Interviewer: The target is a DUF4189 domain-containing protein from Lysobacter: MPGYGVSGGSSGAQAAPEPNWATRWGAIAIDDGSNGGSKLGRAESLGSKGKAEKAALADCRSRGGHKCTLERSYRDQCVAVVWGDTLVSSASAVNSERASQLAMQNCSSSTTNCGVYYTGCSYPELVQ

The starting nanobody is: QVQLQESGGGLVQPGGSLRLSCAASGFTFSDYFMYWVRQAPGEGREWVSVIFPDGSRTYYADSVKGRFTIARDNVKNTLYLLMDSLKSDDTAVYYCAAVRFDESLPGPIVHWGQGTQVTVSS

Co-folded model of the target and the binder:
């Protein structure tokens, strides 16, 4: 498992300190809902990108999505999904507040009635 | 210019308490996991505690659980360590570190403070 240990070829105190962390993945899948309400599927805190992506697509379909596609995969941080009148925007960032701000900025520059629809986090987990 | 400055160390008797502070500037404090890490004379560095960027989760090394409390103030850009029930084994230089995990980079961004001495004398 990739962890947060000593980075690069650093020879000293610049290495990332312990503890060791296991990477955790999340993903977002979206059906844009051309004939009805849009659907969003999500997965958080899974051990691989592939598992997160499969789970998000399955979640989107279980909520009634017909044309579910991946919107975003992310690791070890947070995601926000913002929905406006003519588009959906997503962003990942180190915390949910920053992710929301970024996704909101993207939405508001392109359309109207933007609101945060979902936030979630897949922070790394401590490994013993 | 990135700076992390620890303060609050000193001499204390066993069973005593200290509060360490780490003042941060030159970077977006709320984007970083914050760590306390200590180093006793002649030993390697040992992590003590970690707090998540938004303060939502905290972790402690087994040796300090129940005695130490980590906290952060993202308005004042300051990290704290409240140390209670101090033991001689807690004698060390205490460093704060700021760690940002960025999925666009091959590894984390890390900033270190200069350290503050804590001495617990029996």
């Amino acid at each position: 498992m990739p962890g947060y240990g000593v980075s690069g070829g650093s020879s000293g105190a610049q290495a990332a300190p312990e503890p060791n962390w296991a990477t955790r993945w999340g993903a977002i899948a979206i059906d844009d809902g051309s004939n009805g309400g849009s659907k969003l599927g999500r997965a958080e805190s899974l051990g691989s990108k592939g598992k997160a992506e499969k789970a998000a697509l399955a979640d989107c379909r279980s909520r009634g999505g017909h044309k579910c596609t991946l919107e975003r995969s992310y690791r070890d941080q947070c995601v926000a999904v913002v929905w406006g009148d003519t588009l959906v925007s997503s962003a990942s960032a180190v915390n949910s507040e920053r992710a929301s701000q970024l996704a909101m900025q993207n939405c508001s520059s392109s359309t109207t009635n933007c609101g945060v629809y979902y936030t979630g986090c897949s922070y790394p987990e401590l490994v013993q | 210019q990135v700076q992390l400055q620890e303060s609050g160390g000193g001499l204390v008797q066993p069973g005593g308490s200290l509060r360490l502070s780490c003042a941060a500037s030159g970077f977006t404090f709320s984007d970083y996991f914050m760590y306390w890490v200590r180093q006793a004379p002649g030993e390697g560095r040992e992590w003590v505690s970690v707090i998540f960027p938004d303060g939502s989760r905290t972790y402690y090394a087994d040796s300090v659980k129940g005695r130490f409390t980590i906290a952060r103030d993202n308005v004042k850009n300051t990290l704290y360590l409240l140390m209670d029930s101090l033991k001689s084994d807690d004698t060390a230089v205490y460093y704060c570190a700021a760690v940002r995990f960025d999925e666009s980079l091959p590894g984390p961004i890390v900033h270190w403070g200069q350290g503050t001495q804590v001495t617990v004398s029996s």

Designer: Every structure and outcome here is computed, not measured.

Interviewer: Does the binder edit Asp31Tyr raise, lower or preserve binding?

Designer: It roughly preserves predicted binding, so the starting design remains the incumbent. This CDR1 aspartate touches target Val94 and forms a salt bridge with Arg98. Tyrosine, in a shifted pose, rests against target Val94 and Asn95, perhaps offsetting the lost charge pair.

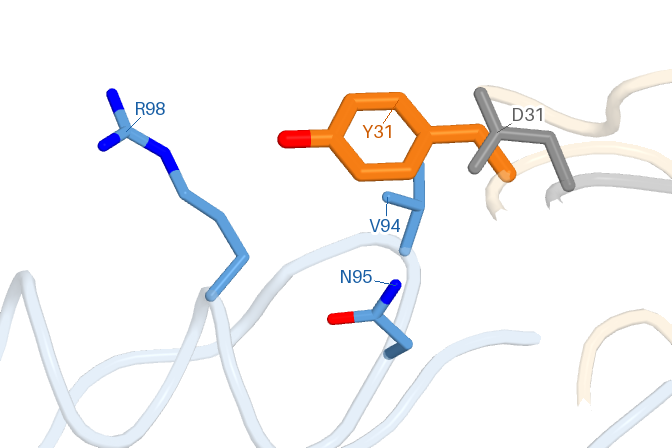
Asp31Tyr, with the old side chain gray, the new one orange, and target Val94, Asn95 and Arg98 blue. Dashes in these pictures mark polar contacts in a single prediction; only those that persist from model to model count as bonds in the text.

Interviewer: Is Val50Asn likely to hurt the interaction?

Designer: Yes, it is predicted to. In CDR2, valine sits against target Pro19 and Trp21, while the variant cannot be placed reliably. A polar amide probably suits those rings poorly.

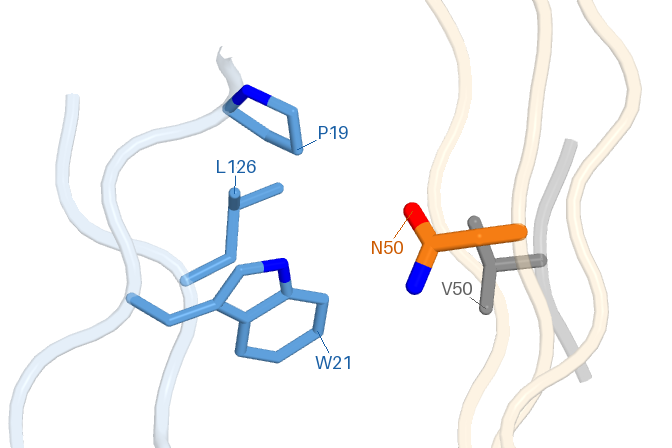
Val50Asn, with target Pro19, Trp21 and Leu126.

Interviewer: Is Phe101Tyr stronger or weaker than the incumbent?

Designer: Far weaker, by prediction. This CDR3 phenylalanine contacts target Trp21. Tyrosine adds only a hydroxyl, which the site may not accommodate, but no dependable pose emerges to show why.

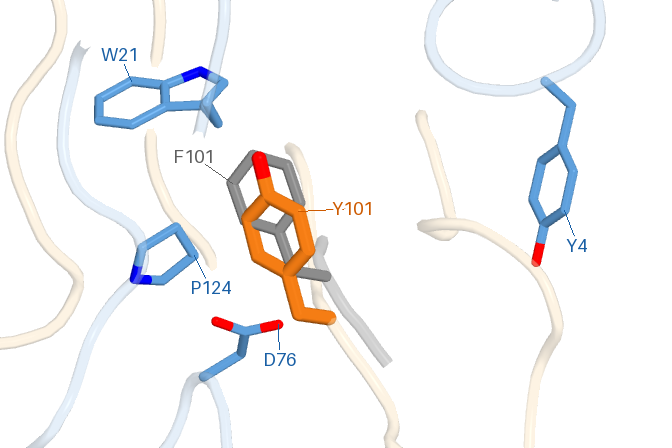
Phe101Tyr, with target Tyr4, Trp21, Asp76 and Pro124.

Interviewer: What does Val50Phe do to binding?

Designer: It lowers predicted binding. Valine's fit against target Pro19 and Trp21 gives way to an uncertain pose. Since asparagine also loses, the position seems to need something both small and nonpolar.

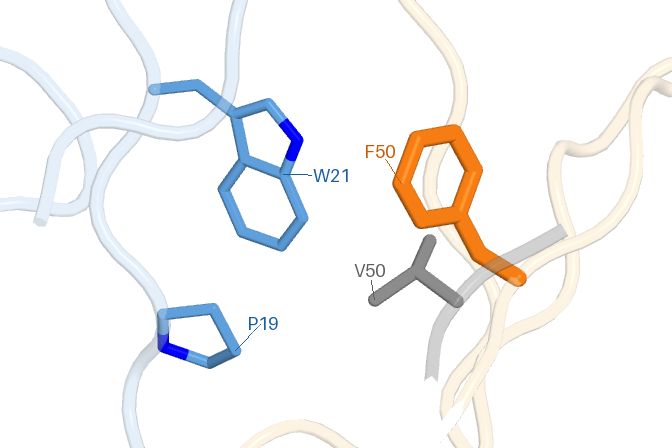
Val50Phe, with target Pro19 and Trp21.

Interviewer: Would Phe52Asn harm the interaction?

Designer: Yes, the modelled interaction suffers. This CDR2 ring lies against target Trp21 and Tyr123, and the variant finds no convincing placement. Asparagine probably lacks the surface to span both aromatics.

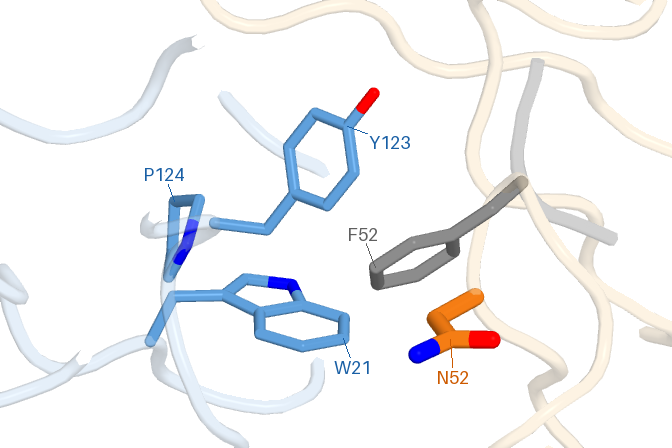
Phe52Asn, with target Trp21, Tyr123 and Pro124.

Interviewer: Does Glu103His make a stronger or weaker binder?

Designer: A stronger one in the prediction, and it becomes the incumbent. In CDR3, glutamate touches target Tyr74, Arg75 and Gln77, hydrogen-bonding to the last. The pose shifts, and histidine meets target Arg75 and Asp76, hydrogen-bonding to the aspartate. That acid plausibly prefers a hydrogen-bond donor to another negative charge nearby.

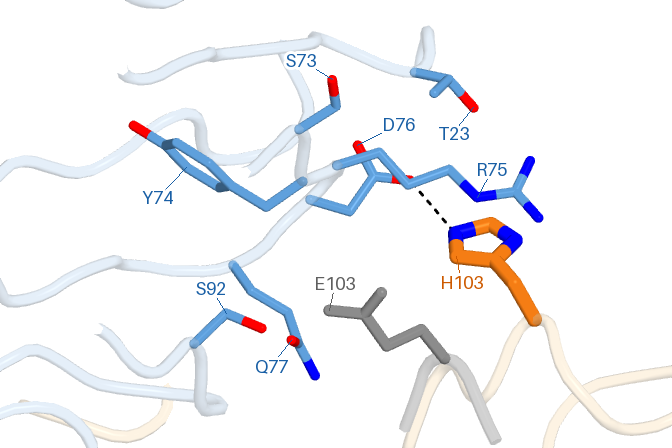
Glu103His, with target Tyr74, Arg75, Asp76 and Gln77.

Interviewer: With His103 kept, does Val110Thr raise or lower binding?

Designer: It lowers predicted binding sharply. This CDR3 valine touches target Gln14 and Pro17, whereas the variant has no trustworthy pose. Threonine is nearly the same shape, so trading a methyl for a hydroxyl beside the proline is the likely cost.

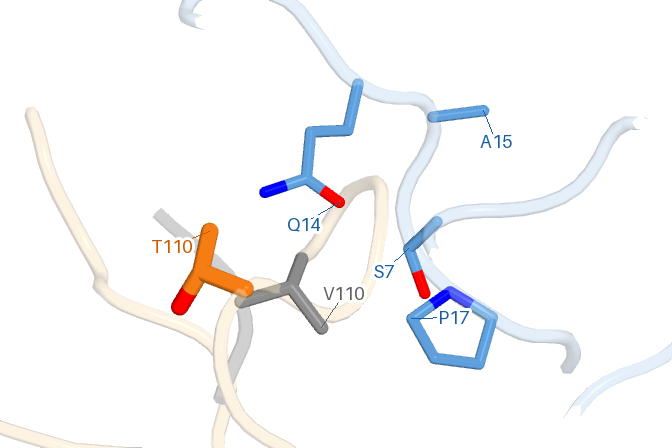
Val110Thr laid onto the earlier design's pose, with target Ser7, Gln14, Ala15 and Pro17.

Interviewer: Is Phe52Tyr likely to hurt?

Designer: No, it is predicted to help, and it is carried forward. The ring keeps target Trp21 and Tyr123 and adds a hydrogen bond to the backbone of target Pro124, which may explain the gain. As the pose shifts, binder Asp31 gains a hydrogen bond to target Asn95, and binder Phe33 reaches target Trp21 and Tyr123. However, binder Asp54 loses its bond to Tyr123, and binder Tyr59 leaves Trp21.

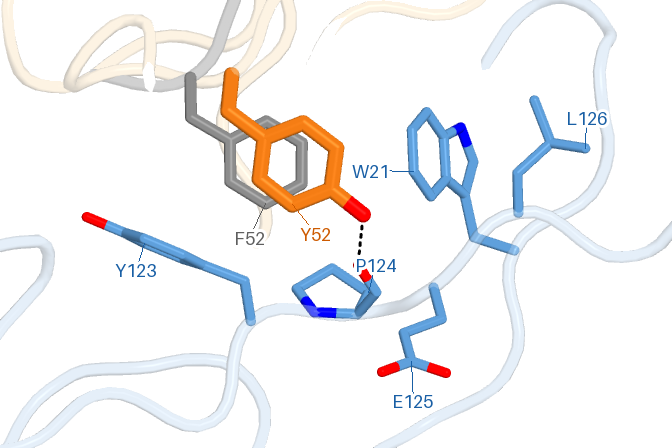
Phe52Tyr, with target Trp21, Tyr123 and Pro124.

Interviewer: Is Pro53Asn stronger or weaker than that incumbent?

Designer: Stronger, as computed, so it takes over. Proline in CDR2 simply leans on target Tyr123. Asparagine keeps that contact and hydrogen-bonds to both Tyr123 and the backbone of target Val94. Binder Asp54 and Tyr59 also recover the contacts lost last round. The new bonds, and perhaps a freer backbone, may seat the loop better.

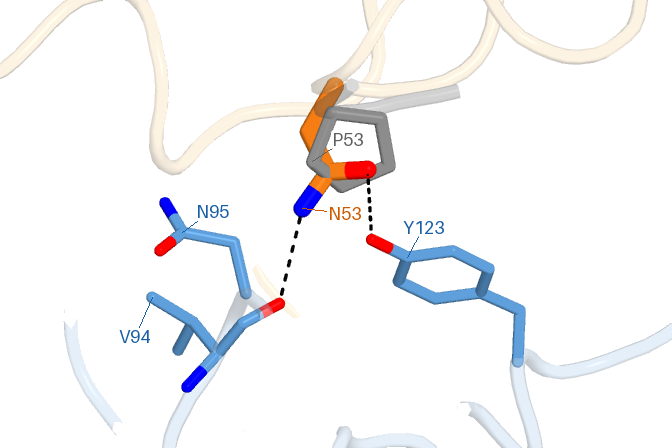
Pro53Asn, with target Val94, Asn95 and Tyr123.

Interviewer: How does Asn53Met then affect binding?

Designer: Predicted binding falls steeply. Methionine touches target Val94 and Tyr123 but makes neither hydrogen bond, and binder Tyr59 loses target Trp21. With proline also inferior, polar bonding appears to matter more here than nonpolar contact.

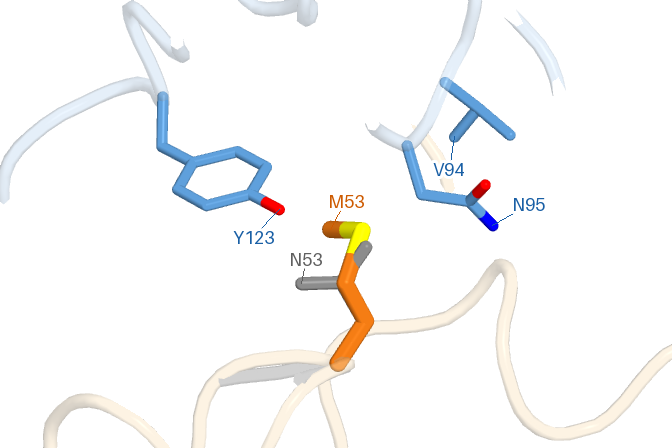
Asn53Met, with target Val94, Asn95 and Tyr123.

Interviewer: Would Tyr35Trp damage the interaction?

Designer: Yes, badly, the prediction says. This CDR1 tyrosine lies against target Pro17 and Pro19 and hydrogen-bonds to Trp21 and the Pro17 backbone. Tryptophan retains only Pro19. The pose moves, and binder Trp47, Val50 and Tyr59 lose target Glu18, Pro19 and Trp21, respectively. Both the missing hydroxyl and the added bulk may contribute.

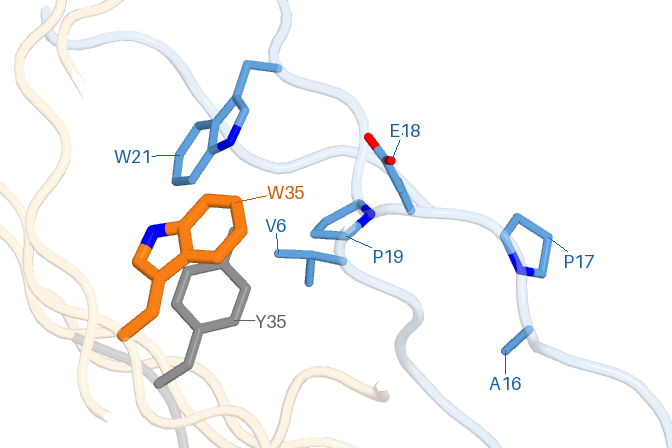
Tyr35Trp, with target Pro17, Glu18, Pro19 and Trp21.

Interviewer: Does Phe33Ile come out stronger or weaker?

Designer: Much weaker in the model. Phenylalanine in CDR1 spans target Trp21, Tyr123 and Pro124, but isoleucine misses Tyr123. Binder Asn53 loses its bond to that tyrosine, binder Tyr35 its bond to target Pro17, and binder Val50 its contact with target Pro19. Although framework Trp47 gains target Leu126, the broad ring seems necessary to keep its neighbours seated.

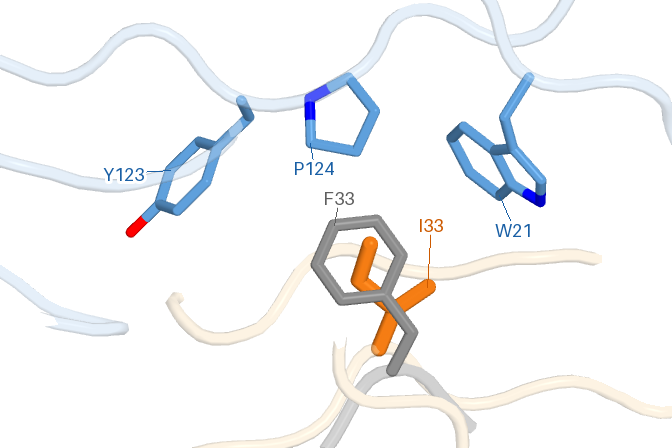
Phe33Ile, with target Trp21, Tyr123 and Pro124.

Interviewer: Does Phe101Ile raise, lower or preserve binding?

Designer: It lowers expected binding. The incumbent's phenylalanine contacts target Trp21 and Pro124, while isoleucine meets target Met1 in an altered pose. Framework Trp112 gains target Gln14, but binder Tyr35, Trp47 and Val50 lose interactions along target Pro17 to Pro19. Being nonpolar is apparently not enough here.

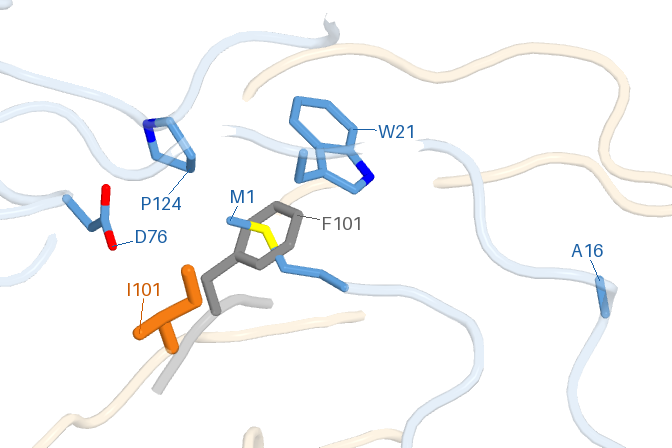
Phe101Ile, with target Met1, Trp21 and Pro124.

Interviewer: Is Phe101His likely to hurt?

Designer: Yes, the predicted loss is large. Histidine only grazes target Gln77, Val94 and Pro124, giving up Trp21. The binder shifts, its Tyr35 and Val50 leaving target Pro17 and Pro19, respectively. Taken with tyrosine and isoleucine, this suggests a need for a ring without polar groups.

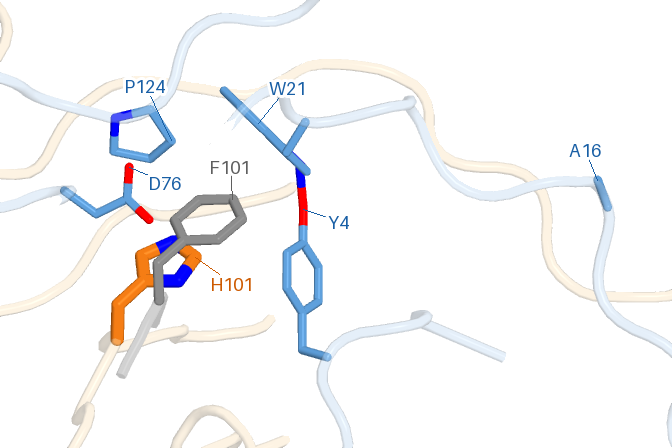
Phe101His, with target Tyr4, Trp21, Asp76 and Pro124.

Interviewer: Is Tyr35Val stronger or weaker than the incumbent?

Designer: Weaker, as modelled. Valine makes neither of tyrosine's hydrogen bonds and scarcely reaches target Pro19. In the changed pose, binder Trp47 and Val50 pick up target Leu126, while binder Tyr59 loses target Trp21. Both larger and smaller replacements lose, so tyrosine's reach and hydroxyl probably matter together.

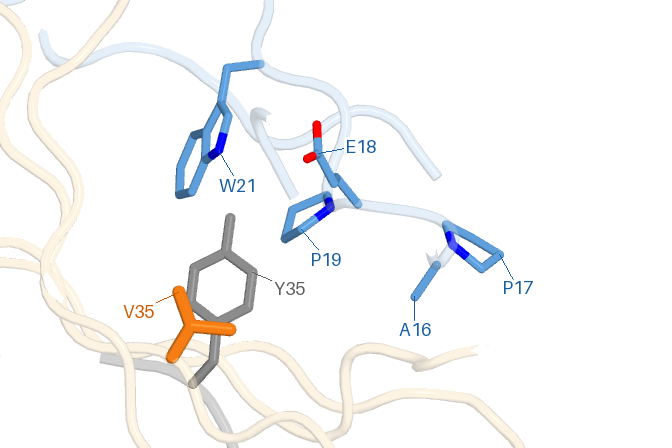
Tyr35Val, with target Pro17, Pro19 and Trp21.

Interviewer: Which design is best overall?

Designer: Glu103His/Phe52Tyr/Pro53Asn, predicted to bind far better than the start, with a confidently modelled interface: QVQLQESGGGLVQPGGSLRLSCAASGFTFSDYFMYWVRQAPGEGREWVSVIYNDGSRTYYADSVKGRFTIARDNVKNTLYLLMDSLKSDDTAVYYCAAVRFDHSLPGPIVHWGQGTQVTVSS

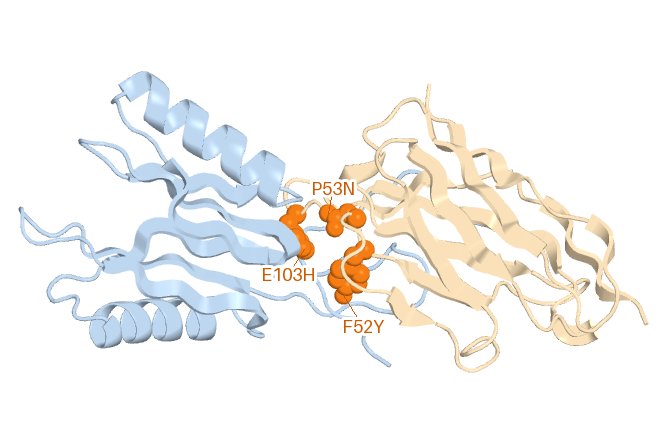
The final complex, with the target pale blue, the binder pale orange, and the Glu103His/Phe52Tyr/Pro53Asn side chains as orange spheres.

Interviewer: What does this target want from a binder?

Designer: The predictions favor closely fitted, largely aromatic packing around target Pro17, Pro19, Trp21, Tyr123 and Pro124. On the binder, that means phenylalanine at 33 and 101, a hydrogen-bonding tyrosine at 35, and compact, nonpolar valine at 50 and 110.

They also favor hydrogen bonds where a partner is within reach: binder Tyr52 to the target's Pro124 backbone, Asn53 to its Val94 backbone and Tyr123, and His103 to its Asp76. Binder position 31 accepts either aspartate or tyrosine.

They argue against adding polarity at 50, 101 or 110, adding bulk at 35 or 50, removing the rings at 33, 35, 52 or 101, and giving up the hydrogen bonds at 53. The same added hydroxyl is predicted to help at 52 and hurt at 101, so each polar group needs judging against its own surroundings.